# Reading a strand-and-loop interface on a NUDIX domain

The target is a NUDIX domain-containing protein from *Paenibacillus polymyxa*: MSFFTEEEMYLEPNAALIFAYYDAQLIFTHHRRRGWELPGGKREFGESILQTAIRELYEETGGEAERIEPIAQYVGYENDKVNFVKTVFIAMVAKIGKPINNNETDYIKLVYDPPTANEILENDEFSILLKDRVYELALNLCKDHRYSQIKKSERRGPYSAFKNK

The binder is a 79-residue minibinder, and its starting sequence is the first template: MKKVYPVFFQPQIVEPTKEQLKKALENFYEENKDILSKEDYEKIREKLLKMLDKNGYVYAFSIAEEDEKGNKILRFLDL

NUDIX proteins are best known as hydrolases that act on nucleoside diphosphates linked to other groups. Every structure here, and every gain, loss or lack of change, is a computational estimate rather than a laboratory measurement.

## The site

The binder's third strand lies along the target strand that holds Y107, I108, K109, L110 and V111. Backbone hydrogen bonds pair binder K72 with target L110, and binder L74 with target I108. Nearby, binder F9, Q12, A60 and F76 cover the target loop around I96, G97, K98 and P99, and binder D78 hydrogen-bonds to target N101. The target surface is therefore mixed: greasy patches sit beside lysines and exposed backbone.

## The pairing strand

What happens to the template in the mutant N32K + F76P? Binder F76, on the strand, rests against target K98, P99 and I108, while N32, on the first helix, only grazes target Y107.

The pair is predicted to be strongly deleterious, and the template stays. The model settles on no reliable placement, so no new contacts can be read. Proline lacks phenylalanine's aromatic ring and fits poorly within a strand, which may be part of the reason, though N32K is not tested separately.

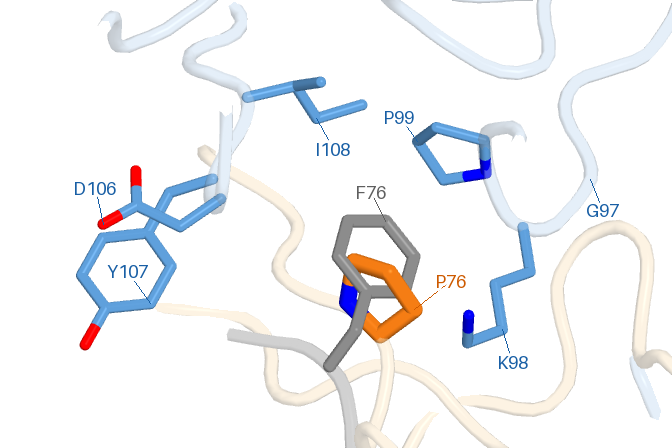
Close-up of F76P, laid onto the earlier design's pose, with target K98, P99 and I108 among the residues in blue, the old side chain in gray and the new one in orange. Here and below, any dashes link polar atoms that lie close in one sampled model; the description keeps to bonds found in a majority of the models.

Can a different greasy side chain serve at position 76? The mutant K72R + F76I keeps that site nonpolar, and keeps the positive charge at K72, whose side chain hydrogen-bonds to target Q25 and lies over target L110.

Predicted binding is much weaker, and the template is unchanged. Again the modelled pose is unreliable. Isoleucine is greasy but not aromatic, and arginine is bulkier than lysine; either difference could matter, and the pair does not separate them.

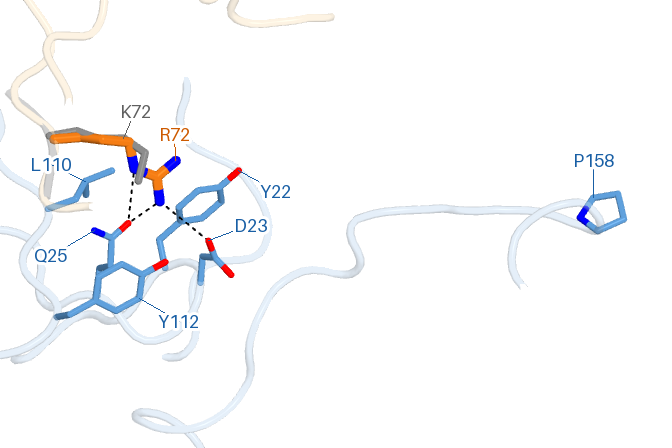
Close-up of K72R, with target Q25, L110 and Y112 among the residues drawn.

How does the interface respond to three smaller or stiffer residues, F9P + L74A + D78G? Binder F9 sits on target I96 and G97, L74 covers target I108 beside its backbone pairing, and D78 bonds to target N101.

This mutant is predicted to be severely harmful, so the template holds. No dependable pose emerges. All three mutations remove side-chain bulk or polarity from contact positions, which probably costs contact area, but the share of each is unknown.

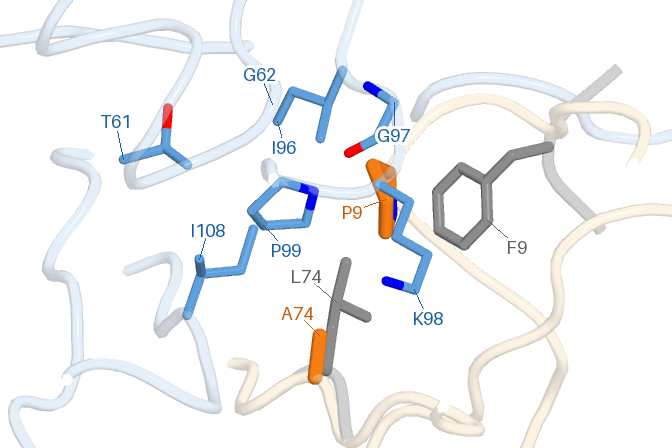
Close-up of F9P and L74A, laid onto the earlier design's pose, with target I96, G97 and I108 among the residues drawn.

What if charge changes at both ends of the strand, in Q10L + N71D + D78R? Binder N71 lies against target V111 and its side chain hydrogen-bonds to the backbone of target Y112. Q10 brushes target Y159 and S160, and D78 holds target N101.

Predicted binding is reduced, though less drastically than in the mutants above, and the template remains. D71 keeps both of N71's contacts, and L10 shifts to a light touch on target K95. R78 now lies near target R32, so repulsion between like charges is a plausible contributor.

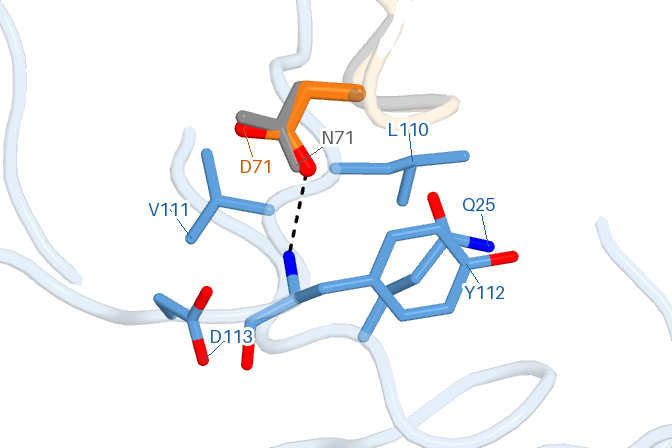
Close-up of N71D, with target V111 and Y112 among the residues drawn.

Does the strand accept N71L + K72R, which trades a polar side chain for a greasy one next to a lysine-to-arginine swap? The template's N71 still bonds to the backbone of target Y112, and its K72 to target Q25.

The double mutant is predicted to be strongly deleterious and is dropped. The pose is not trustworthy. Leucine cannot make a side-chain hydrogen bond, so the link to Y112 is probably lost, but K72R may contribute too.

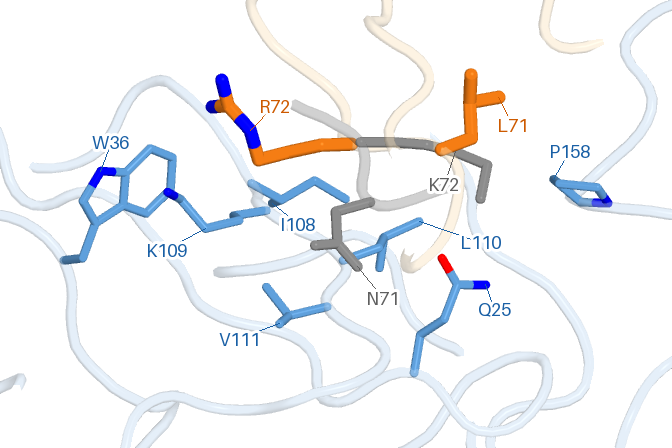
Close-up of K72R and N71L, laid onto the earlier design's pose, with target Q25, L110 and V111 among the residues drawn.

## The N-terminal loop

What does P11H + K47F do? Binder P11, in the loop after the first strand, skims target K95 and Y159. K47, on the second helix, has no steady contact with the target.

The mutant is predicted to be beneficial and becomes the template. H11 now lies against target K95, the whole pose shifts, and binder F76 also reaches target G97. The larger, polar histidine may suit this spot better than proline; F47 still touches nothing on the target, so its part is unclear.

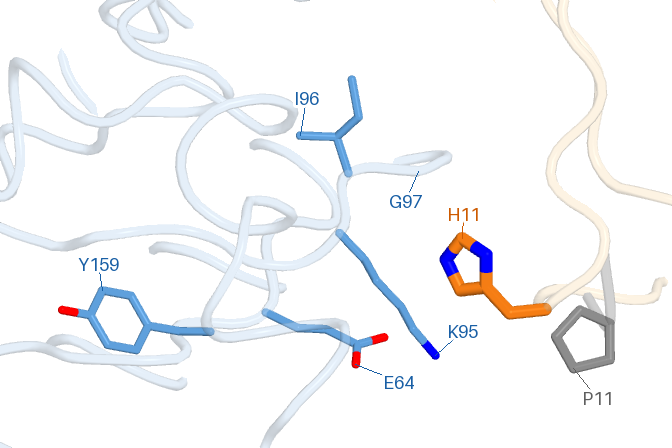
Close-up of P11H, with target K95, I96 and Y159 among the residues drawn.

## Strand centre and tail

Will larger side chains fill the strand better, as in G70L + L74Y + R75W? Binder G70 lightly meets target Q25 and Y112, L74 covers target I108, and R75 lies on target Y107.

Predicted binding is far weaker, and the template carrying H11 and F47 stays. The model gives no reliable pose. Crowding is a reasonable suspicion, since all three replacements are bulkier than leucine or glycine, or more rigid than arginine.

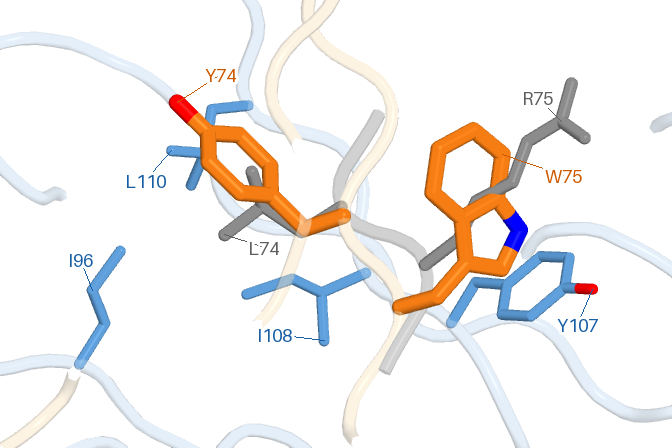
Close-up of L74Y and R75W, laid onto the earlier design's pose, with target Y107, I108 and L110 among the residues drawn.

What follows from I13P + D78N? Binder I13 makes no steady contact with the target, while D78 hydrogen-bonds to target N101.

The pair is predicted to be helpful, and it joins the template. Yet N78 at first only lightly touches target K98 and N101, and binder K3 comes close to target R156, a pairing of like charges. These contacts do not explain the gain, and neither mutation can claim it alone.

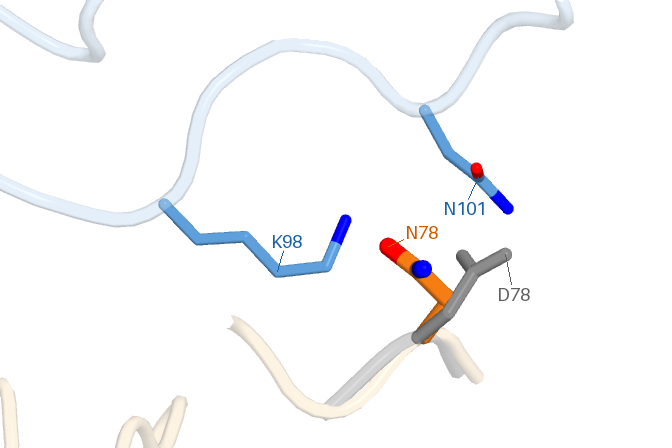
Close-up of D78N, the old binder laid onto the new pose, with target K98 and N101 drawn.

Could a tryptophan improve the middle of the strand, in K69V + I73T + L74W? Binder I73 lies against target W36, Y107 and K109, L74 covers I108, and K69 skims Y112.

Predicted binding is sharply reduced; the template is kept. W74 actually spreads over target I96, I108 and L110 with the backbone pairing intact, and binder Q12 gains a bond to target Y58. T73 bonds to K109 but no longer lies on Y107. Losing greasy cover at 73 may hurt, but extra contacts at 74 clearly do not guarantee a better prediction.

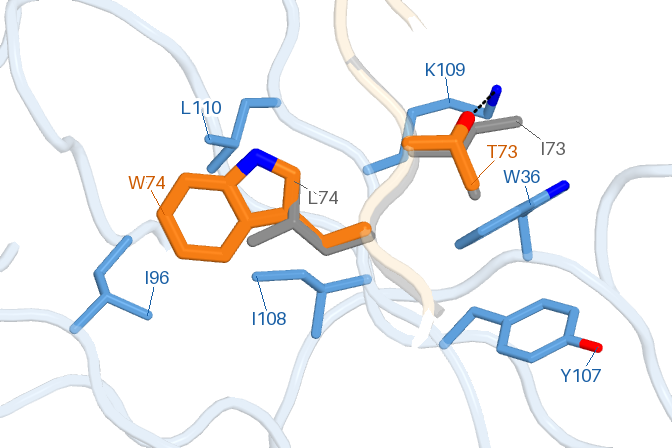
Close-up of L74W and I73T, with target W36, I108 and K109 among the residues drawn.

## The first strand and its neighbours

How sensitive is the edge of the site to F8L + Q10E? Binder F8 grazes target P158 and Y159, and Q10 now rests on Y159.

The mutant is predicted to be neutral, so the template does not change. L8 moves to a faint touch on target A161, E10 has no steady contact, and K3 no longer crowds R156. This edge appears tolerant, perhaps because its contacts are light to begin with.

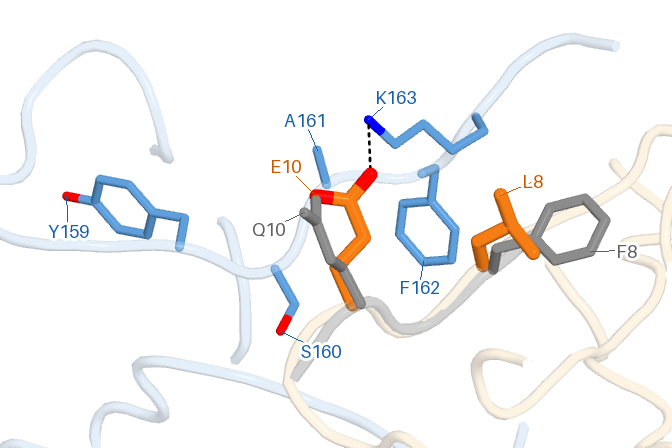
Close-up of F8L and Q10E, with target Y159 and A161 among the residues drawn.

Can F9W + K72I pair a larger aromatic with a greasy strand residue? Binder F9 covers target I96 and G97; K72 hydrogen-bonds to target Q25.

It is predicted to be strongly harmful, and the template survives. No firm pose is found. Isoleucine cannot replace lysine's side-chain hydrogen bond, a likely cost, although F9W is present as well.

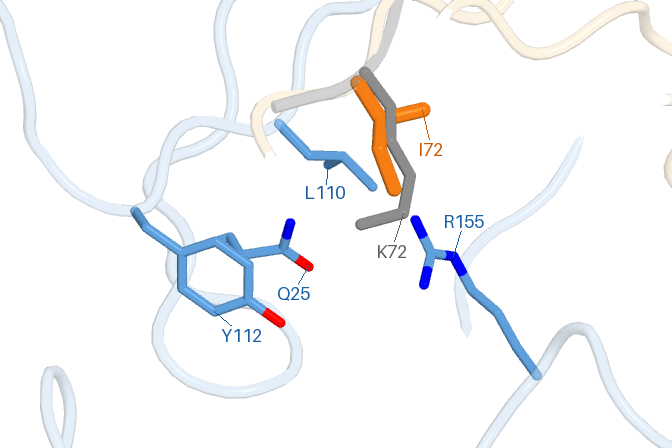
Close-up of K72I, with target Q25, L110 and Y112 among the residues drawn.

What if Q10E returns with two helix mutations, as Q10E + Y41F + K50E? Q10 rests on target Y159, while Y41 and K50, both on the second helix, have no steady target contact.

Predicted binding is improved, and all three mutations enter the template. E10 makes no steady contact, F41 and E50 remain away from the target, and K3 again leaves R156. Because F8L + Q10E shows the same two losses without a gain, contacts alone do not account for this result.

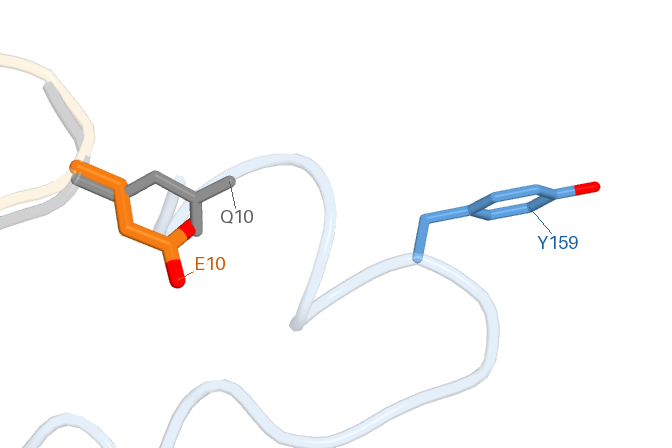
Close-up of Q10E, with target Y159 drawn.

## The tail and the aromatic contacts

How much rests on the last residue, in N32L + L79N? L79 hydrogen-bonds through its own backbone to target N101, and N32 grazes target Y107.

The mutant is predicted to be highly deleterious and is set aside. N79 only skims target K98, and L32 has no steady contact. Elsewhere, binder F8 settles on target A161, but H11 loses its bond to the backbone of I96, N78 its bond to K98, and F76 its contact with Y107. This wider loosening probably matters more than any single side chain.

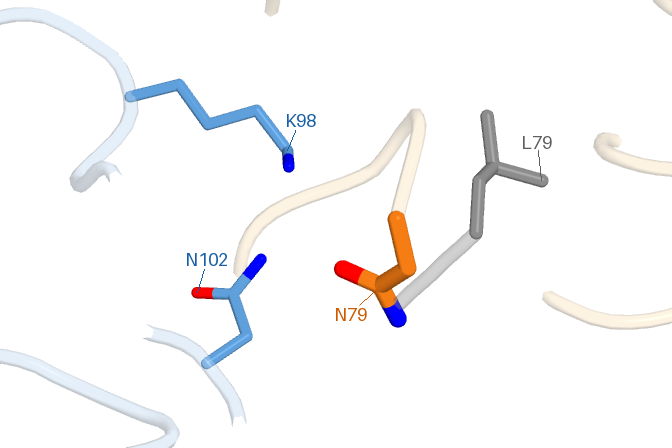
Close-up of L79N, with target K98 and N102 drawn.

Does adding polarity to the tail help, in G70L + L77E + L79Q? G70 touches target Q25 and Y112 lightly, L77 meets K98 lightly, and L79's backbone bonds to N101.

Predicted binding is much weaker, and the template stays. With no reliable pose, the cause cannot be assigned. E77 could in principle attract K98, so any such attraction is evidently not enough to offset the rest.

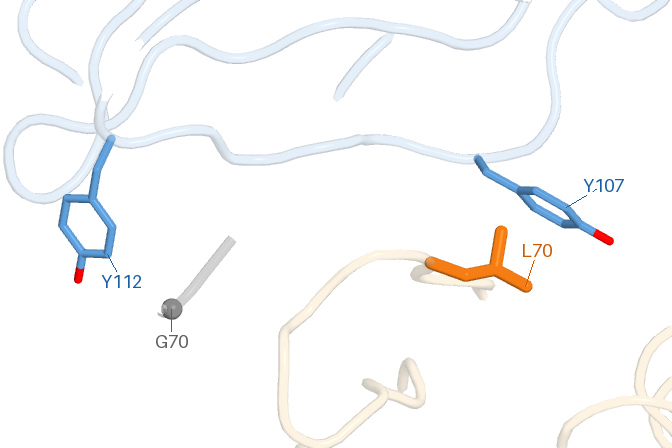
Close-up of G70L, laid onto the earlier design's pose, with target Y107 and Y112 drawn.

Can both aromatic contacts be enlarged, with F9W + F76Y? F9 covers target I96 and G97, and F76 spans G97, K98, P99, Y107 and I108.

The pair is predicted to be severely deleterious, leaving the template as it is. Strikingly, W9 and Y76 keep all those contacts, and Y76 adds a hydrogen bond to the backbone of G97. N78 loses its bond to K98, but that seems a thin explanation for so large a drop.

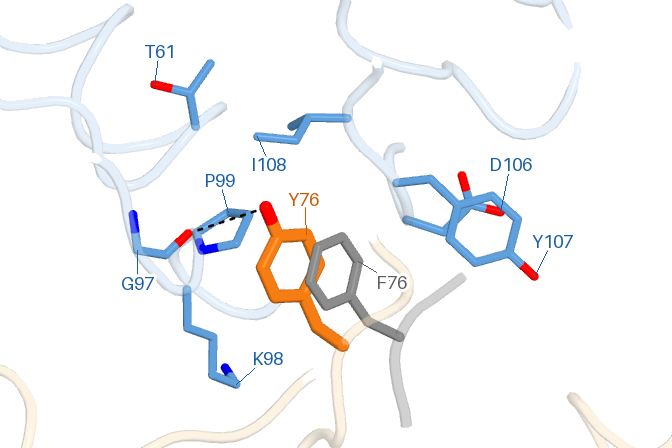
Close-up of F76Y, with target G97, K98, P99 and Y107 among the residues drawn.

## The complete interface

The best design is the template carrying P11H, I13P, D78N, Q10E, Y41F, K47F and K50E, predicted to be far better than the start: MKKVYPVFFEHQPVEPTKEQLKKALENFYEENKDILSKEDFEKIREFLLEMLDKNGYVYAFSIAEEDEKGNKILRFLNL

In its model, the strand pairing is intact, H11 lies on target K95 and bonds to the backbone of I96, Q12 bonds to Y58 and to the backbone of K98, and N78 bonds to K98.

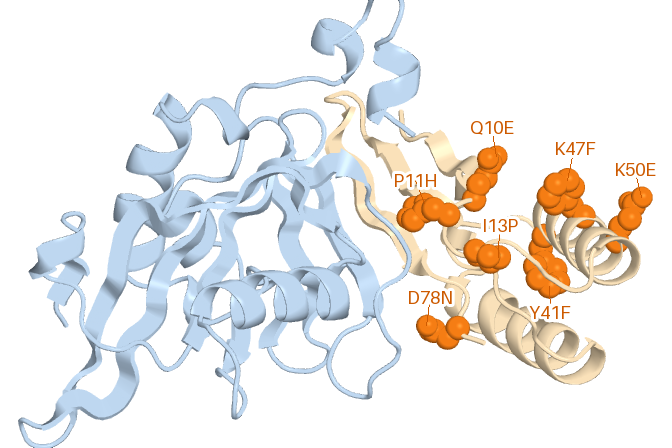
The whole final complex, with the target in pale blue, the binder in pale orange and the side chains that differ from the start as orange spheres.

## What this target wants from a binder

The predictions favor a strand that pairs with target I108 and L110 and keeps its original side chains. At 76 they favor phenylalanine: proline, isoleucine and tyrosine all appear in much weaker mutants, always with a partner mutation. At 74 leucine looks best, since alanine, tyrosine and tryptophan fare badly in combination. Position 73 seems to want a greasy residue, 72 a lysine that can reach Q25, and 71 an asparagine that can bond to the backbone of Y112.

On the loops, they favor phenylalanine at 9, a polar histidine at 11 near K95, and asparagine at 78 near K98 and N101. L79 is best left alone.

The predictions advise against positive charge at 78, near target R32, and against bulk at G70, though the latter is tested only in company. They also caution against counting contacts: W74 and Y76 gain some and still sit in poor mutants. Finally, each improvement includes mutations that touch nothing on the target, so credit for the gains remains shared.